# Mutating a nanobody against holo-[acyl-carrier-protein] synthase

The surface this nanobody covered on a bacterial holo-[acyl-carrier-protein] synthase was built mostly from helices and loops, with aromatic side chains lying among charged and polar ones. Every structure and outcome here came from a prediction of the interface, not from a bench measurement.

Target sequence: MILGLGIDLCDVRRMRRQLDNDPDGFAGAVFKPAEIAYCNSKHRPAEHFAARFAAKEAVVKALSAAGGEGSFWQDIEIIRTADGQPRVELGGRLRELADGLGAAGIHLSITHTDDMAAAVAVVEGAVEGPT

Starting nanobody: QVQLVETGGGLVQAGGSLRLSCAASGNISSISQMGWYRQAPGKQRELVAAILGSGITNYADSVQGRFTISRDNAKNAVYLQMNSLTPEDTAVYFCNALDRSGGAVSLPDAYWGQGTQVTVSS

In silico complex, binder last:
Amino acid sequence: MILGLGIDLCDVRRMRRQLDNDPDGFAGAVFKPAEIAYCNSKHRPAEHFAARFAAKEAVVKALSAAGGEGSFWQDIEIIRTADGQPRVELGGRLRELADGLGAAGIHLSITHTDDMAAAVAVVEGAVEGPT
Amino acid sequence: QVQLVETGGGLVQAGGSLRLSCAASGNISSISQMGWYRQAPGKQRELVAAILGSGITNYADSVQGRFTISRDNAKNAVYLQMNSLTPEDTAVYFCNALDRSGGAVSLPDAYWGQGTQVTVSS
Repeated sequence: MILGLGIDLCDVRRMRRQLDNDPDGFAGAVFKPAEIAYCNSKHRPAEHFAARFAAKEAVVKALSAAGGEGSFWQDIEIIRTADGQPRVELGGRLRELADGLGAAGIHLSITHTDDMAAAVAVVEGAVEGPT
Repeated sequence: QVQLVETGGGLVQAGGSLRLSCAASGNISSISQMGWYRQAPGKQRELVAAILGSGITNYADSVQGRFTISRDNAKNAVYLQMNSLTPEDTAVYFCNALDRSGGAVSLPDAYWGQGTQVTVSS
């Protein structure tokens, strides 16, 4: 069953300005080192940063809708699998919170244009076990 | 605008303690997170500790059990108690605040103090 749903938009142009104005400070406050390295390896880093930020926000909103509390952006890592699918990895306390809410999985979809990134997150609960 | 004022840095011998303080002023009602970062020469700025308005905390592995972050919501201040200091803790420590006053499509604004030097001698 669905426990929570979240959506978020992130303006790529605003992300680019933030990164240009404070490249070590802002990125380090929001993103994990692996995310920073991945995004900076891309032709247009700001699009990838905006996508990861939108994804983190969508996850926070989905967990909040499932009864969760606020969280740190650095407890949410967006990972790209070998097949290019985005996945989310939660840090210690936030992982425990998700488990306590009955989360069996968190599903993520991300898209962007040159100007805007969007992400949707769905917190899925466990199905009832065998009778 | 948010202004952050840090105090409490200095020189201390290994094994000693320091307490850092940071007070926020200005338009502070939408600050969602406060914390401390540090930067040693030639290294990137790294998270030390962060705290939400709810009181939920997050610590870097390297300081877990030695450092304690706390927040006084009435004063809009954040504190870092640093115990069992080692020379590896030597860095400039920056107070940070993340402000979420924008709408659904807005990024947080990041505010930083000027930094306070912490030097741990062996």

Residues are numbered sequentially along each chain, not by an antibody scheme. In the starting model, the binder's CDR2 loop gathered around target Phe72, near Glu69 and Arg93. CDR3 reached target Trp73, Phe53 and Glu57, along with the helix carrying Arg14, Met15 and Gln18. Each mutant was compared with the parent sequence, meaning the best design up to that point.

(1) Changing binder Asn58 to Ser in CDR2 and Val105 to Gly in CDR3 gave a better predicted binder. Ser58 still lay against target Phe72, while Gly105 only grazed Asp8 and Leu9, giving up valine's contact with Leu9. Binder Leu107 also lost touch with target Gln18. These contacts did not explain the gain, and neither mutation could be credited alone. Both were carried forward.

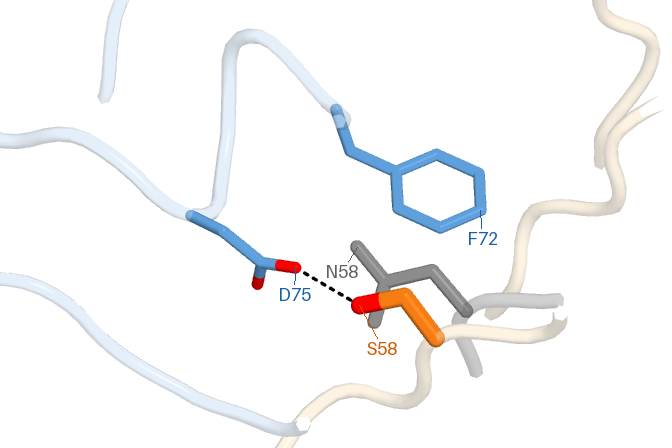
Asn58 to Ser beside target Phe72 and Asp75, with the old side chain in gray, the new one in orange and target residues in blue. Throughout, dashed lines are the polar contacts of just the one model drawn; some don't hold up in repeat predictions, and the text doesn't count them.

(2) With Pro108 to Phe in CDR3, the mutant was a far poorer predicted binder. Proline had rested on target Phe53 and Trp73, with its backbone hydrogen-bonded to Gln18. Phenylalanine reached Phe26 and Val30 as well, but that bond disappeared, as did the one from binder Leu107's backbone to target Arg14. Proline's rigid ring probably held the loop in a shape that extra hydrophobic contact could not make up for.

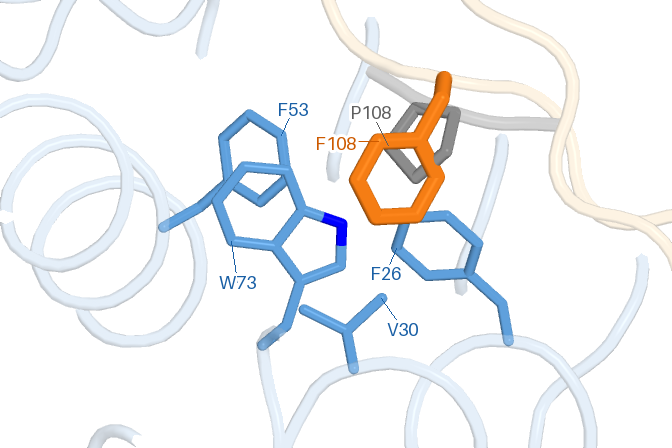
Pro108 to Phe among target Phe26, Val30, Phe53 and Trp73.

(3) Leu98 to Tyr, also in CDR3, made a much poorer predicted binder. Tyrosine kept leucine's contact with target Trp73 and added Ala29. Further along the loop, however, binder Leu107 and Pro108 lost their backbone hydrogen bonds to target Arg14 and Gln18. The larger ring may have nudged CDR3 out of position.

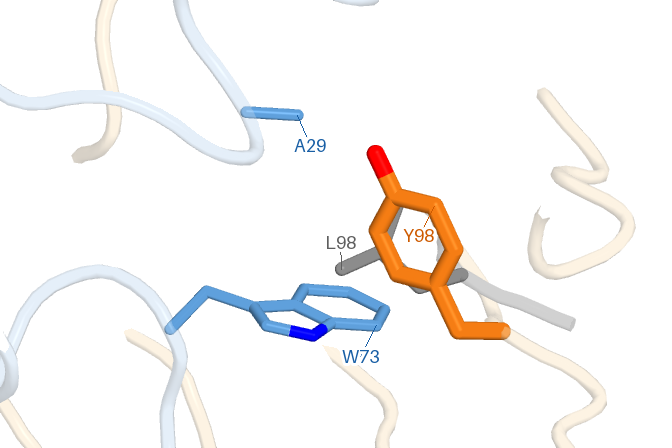
Leu98 to Tyr with target Ala29 and Trp73.

(4) The CDR3 mutation Asp109 to Thr produced a better predicted binder. Aspartate had formed a salt bridge with target Arg14 in the starting model, but in the parent sequence it merely brushed Arg14 and Gln18. Threonine only skimmed Gln18. Elsewhere, binder Tyr37 and Gln44 gained contacts with target Gln74 and Pro33, and binder Ser58 hydrogen-bonded to the backbone of target Arg93, although Leu107 lost its backbone bond to Arg14. Shedding a poorly paired charge may have let the whole nanobody settle differently. Thr109 joined the parent sequence.

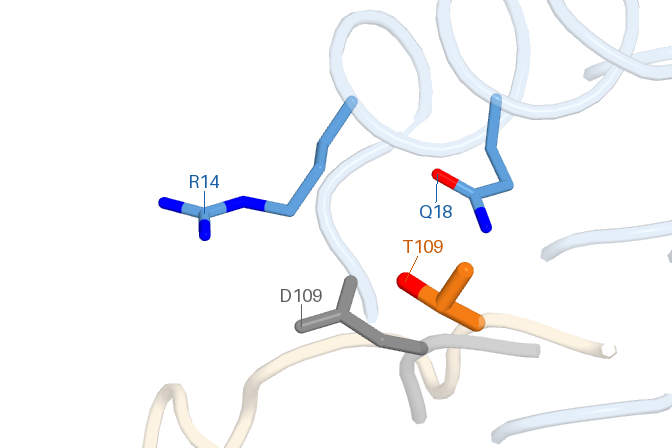
Asp109 to Thr near target Arg14 and Gln18.

(5) A far poorer predicted binder came from Ile56 to Arg in CDR2. Isoleucine had nestled against target Glu69, Phe72 and Arg93. Arginine formed a salt bridge with Glu69, but it left Phe72 and brought a positive charge close to Arg93, whose backbone bond with binder Ser58 was lost. Repulsion and lost hydrophobic contact likely outweighed the new ion pair.

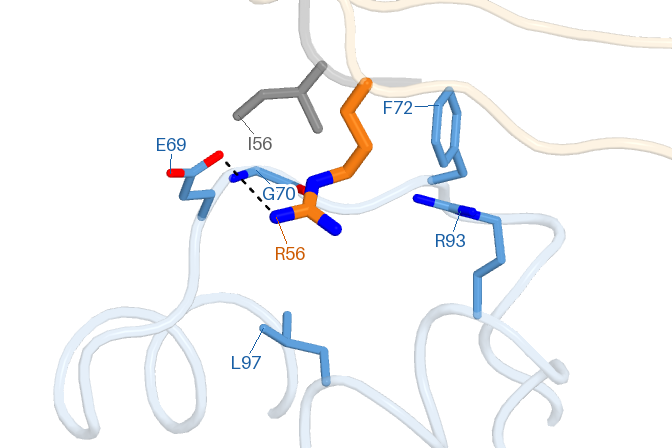
Ile56 to Arg with target Glu69, Gly70, Phe72, Arg93 and Leu97.

(6) Ile56 to Leu, at the same CDR2 position, yielded a better predicted binder. Leucine touched the same target residues as isoleucine, Glu69, Phe72 and Arg93, and neighboring binder Thr57 gained a backbone hydrogen bond to Arg93. Moving the side chain's branch point away from the backbone may have eased the loop's approach while keeping the position hydrophobic. Leu56 was retained.

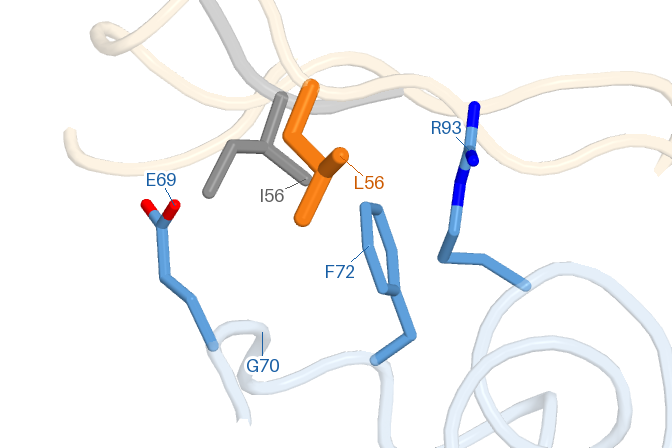
Ile56 to Leu with target Glu69, Gly70, Phe72 and Arg93.

(7) Mutating Ser106 to Trp in CDR3 left a much poorer predicted binder. Serine had hardly reached target Arg14, whereas tryptophan leaned against it. Across the interface, binder Tyr37 lost target Gln74, binder Leu56 lost Glu69, and binder Ser58 lost its bond to the Arg93 backbone. Accommodating so large a ring seemed to shift the nanobody at the expense of distant contacts.

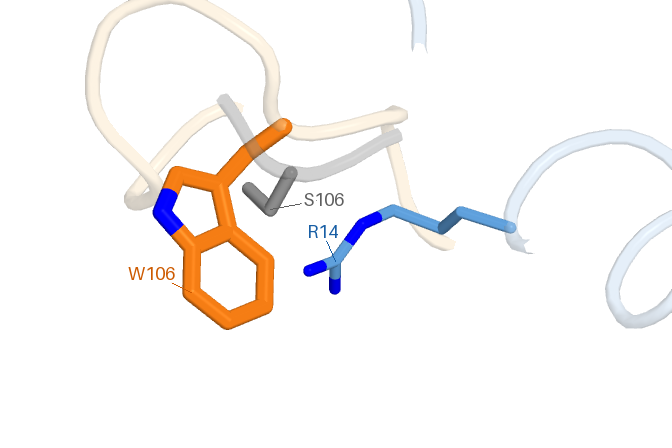
Ser106 to Trp beside target Arg14.

(8) Together, Ser54 to Asn in CDR2 and Pro108 to Asp in CDR3 made a far poorer predicted binder. Asn54 hydrogen-bonded to the backbone of target Glu69, the residue serine had also engaged. Asp108 formed a salt bridge with target Arg14 but abandoned proline's contacts with Phe26, Phe53 and Trp73 and its backbone bond to Gln18. Withdrawing from that aromatic cluster was the likelier cause, though the paired mutations could not be separated.

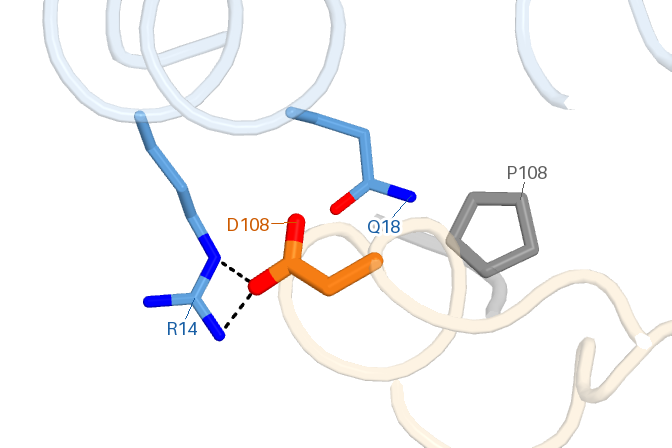
Pro108 to Asp with target Arg14 and Gln18, the old binder overlaid on the new pose.

(9) The mutant carrying Leu107 to Glu in CDR3 was a much poorer predicted binder. Glutamate kept leucine's target neighbors, Arg14, Met15, Gln18, Phe26 and Phe53, and added a salt bridge with Arg14. Burying a carboxylate beside methionine and phenylalanines means stripping away its water, which probably cost more than the bridge returned. The binder's framework also lost its contacts with target Gln74 and Pro33.

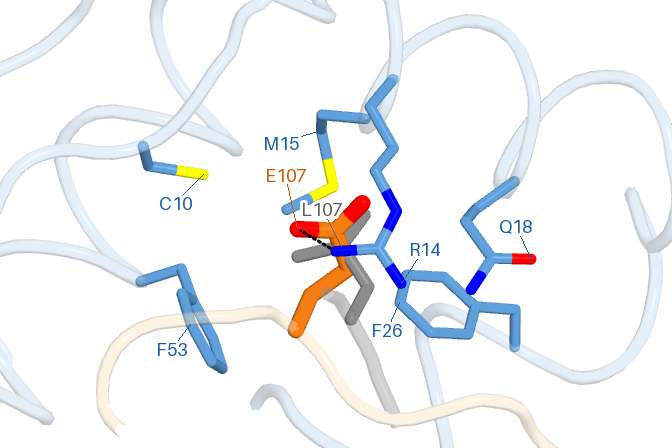
Leu107 to Glu among target Cys10, Arg14, Met15, Gln18, Phe26 and Phe53.

(10) Ser58 to Tyr in CDR2 resulted in a poorer predicted binder. By this stage serine touched target Phe72 and Arg93 and hydrogen-bonded to both Asp75 and the Arg93 backbone. Tyrosine lay against Phe72, Gln74 and Asp75 but made neither bond, and binder Tyr37 lost its bond to the backbone of target Ala29. The site appeared to suit a hydroxyl held close to the main chain.

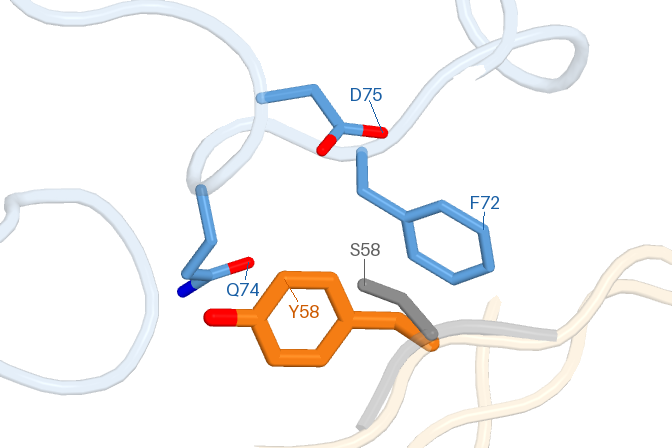
Ser58 to Tyr with target Phe72, Gln74 and Asp75, the old binder overlaid on the new pose.

(11) After Ser106 to His in CDR3, the mutant was neither a better nor a poorer predicted binder. Histidine, like serine, only grazed target Arg14, and other contacts held. The position evidently had room for a modest ring, suggesting that tryptophan's trouble lay in its greater bulk. The parent sequence kept serine.

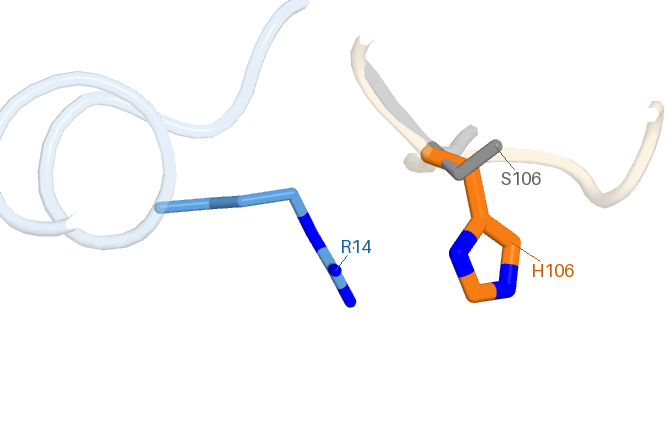
Ser106 to His beside target Arg14.

(12) Ile51 to Val in CDR2 gave an essentially equivalent predicted binder. Both side chains had only marginal contact with target Phe72, so trimming a carbon presumably took little from the interface. Ile51 stayed.

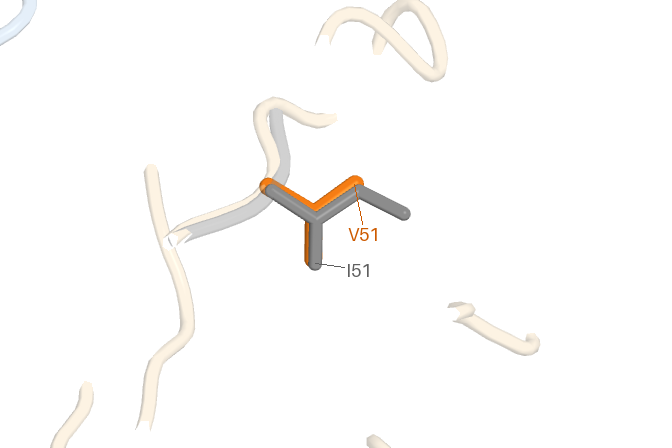
Ile51 to Val, with no target residue near enough to be drawn.

(13) Swapping Ser54 to Lys in CDR2 left the design about as good a predicted binder as before. Serine's hydrogen bond to target Glu69 became a salt bridge. Either polar partner seemed adequate, perhaps because water competes for such pairings. Lysine was not adopted.

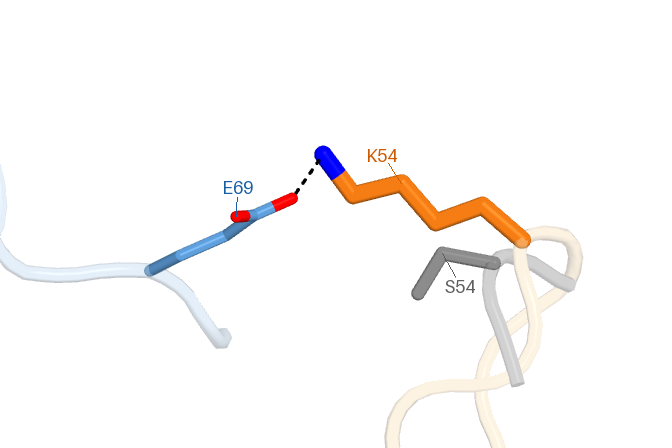
Ser54 to Lys beside target Glu69.

(14) Combining Leu52 to Met and Thr57 to Ala, both in CDR2, produced a comparable predicted binder. Methionine held on to target Phe72 but not Gly70. Alanine lost threonine's side-chain hydrogen bond to target Arg93 while preserving the backbone one, and binder Gln33 gained a bond to the backbone of target Ser71. The surviving contacts may have been the important ones, or the changes may have offset each other. Neither mutation was kept.

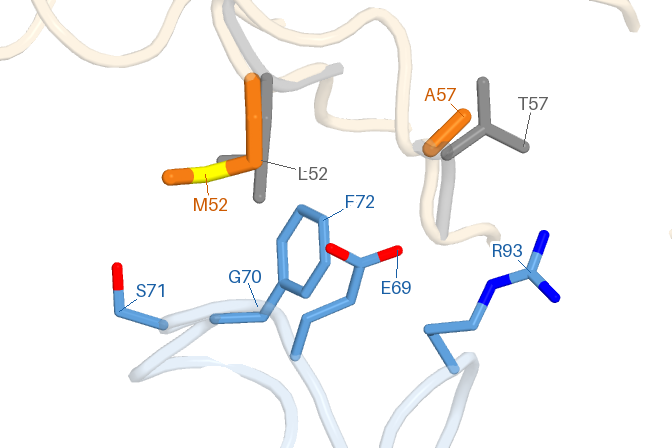
Leu52 to Met and Thr57 to Ala with target Glu69, Gly70, Ser71, Phe72 and Arg93.

(15) Ser58 to Arg in CDR2, paired with Pro108 to Leu in CDR3, gave a far poorer predicted binder. Arg58 formed a salt bridge with target Asp75 and a hydrogen bond to Gln74, but gave up serine's hold on Arg93. Leu108 retained target Phe53 and Trp73 while losing Phe26 and the backbone bond to Gln18. Either mutation could have been responsible, although every mutant that replaced Pro108 had lost that same bond.

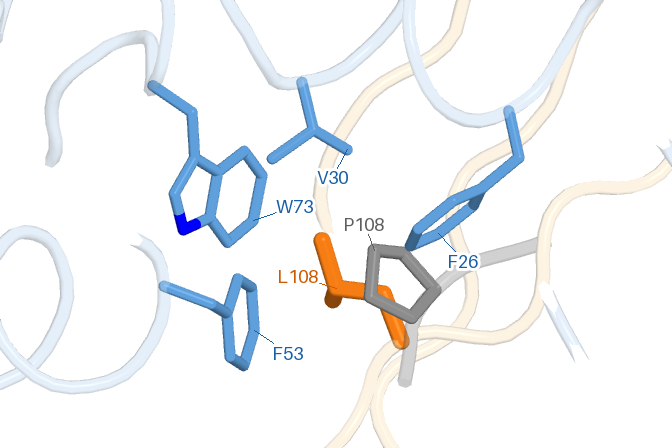
Pro108 to Leu among target Phe26, Val30, Phe53 and Trp73.

(16) With Ala110 to Thr in CDR3, the design became a much poorer predicted binder. Alanine had sat lightly against target Asp22, Gly25, Phe26 and Ala29. Threonine hydrogen-bonded to Asp22 and pressed on Phe26, but the binder lost contacts from Tyr37 to target Gln74, Gln44 to Pro33, and Leu56 to Glu69. Even this small branched side chain may have acted as a wedge.

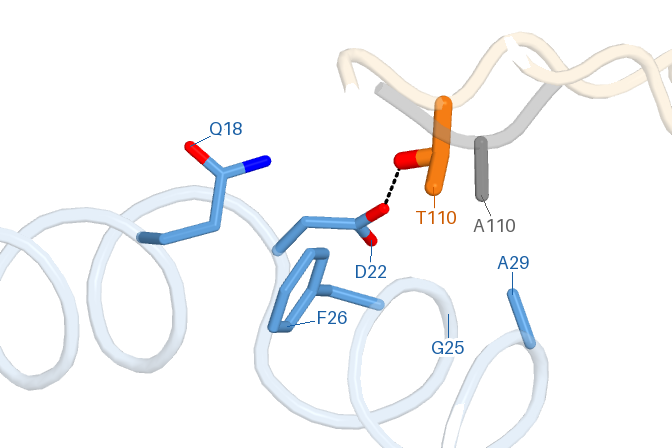
Ala110 to Thr with target Gln18, Asp22, Gly25, Phe26 and Ala29.

The best design overall was mutant 6, which carried Ile56 to Leu, Asn58 to Ser, Val105 to Gly and Asp109 to Thr. It was a far better predicted binder than the starting nanobody, and its interface was modelled with confidence.

Final nanobody: QVQLVETGGGLVQAGGSLRLSCAASGNISSISQMGWYRQAPGKQRELVAAILGSGLTSYADSVQGRFTISRDNAKNAVYLQMNSLTPEDTAVYFCNALDRSGGAGSLPTAYWGQGTQVTVSS

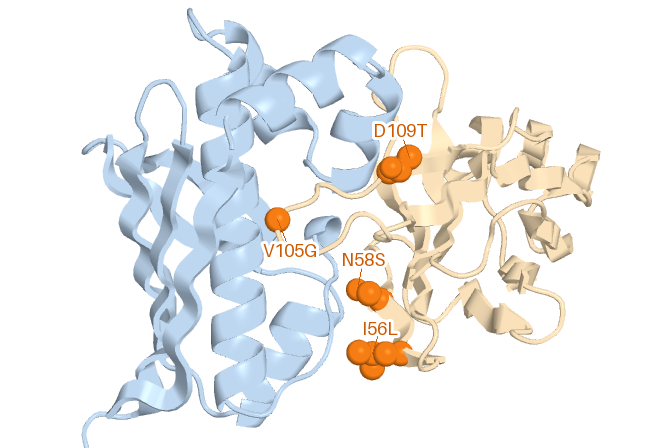
The final complex, with the target in pale blue, the binder in pale orange and the side chains that differ from the start as orange spheres.

Against this target, the predictions favored hydrophobic cover for two aromatic patches, secured by backbone hydrogen bonds. Around target Phe72, that meant binder Ala50, Leu52 and Leu56, with a small Ser58 bonding to target Asp75 and Arg93. Over target Phe26, Phe53 and Trp73, it meant binder Leu98, an uncharged Leu107 and a rigid Pro108. Binder Arg100 paired with target Glu57, and framework residues Tyr37, Gln44, Leu47, Asp61 and Trp112 broadened the interface, though none of these was mutated.

The predictions also preferred neutral threonine to aspartate at binder position 109 and tolerated the modest changes tried at 51, 52, 54, 57 and 106. They argued against replacing Pro108, adding bulk at 58, 98 or 110, placing tryptophan at 106, and trading the hydrophobic side chains at 56 or 107 for charged ones, even when a salt bridge was on offer.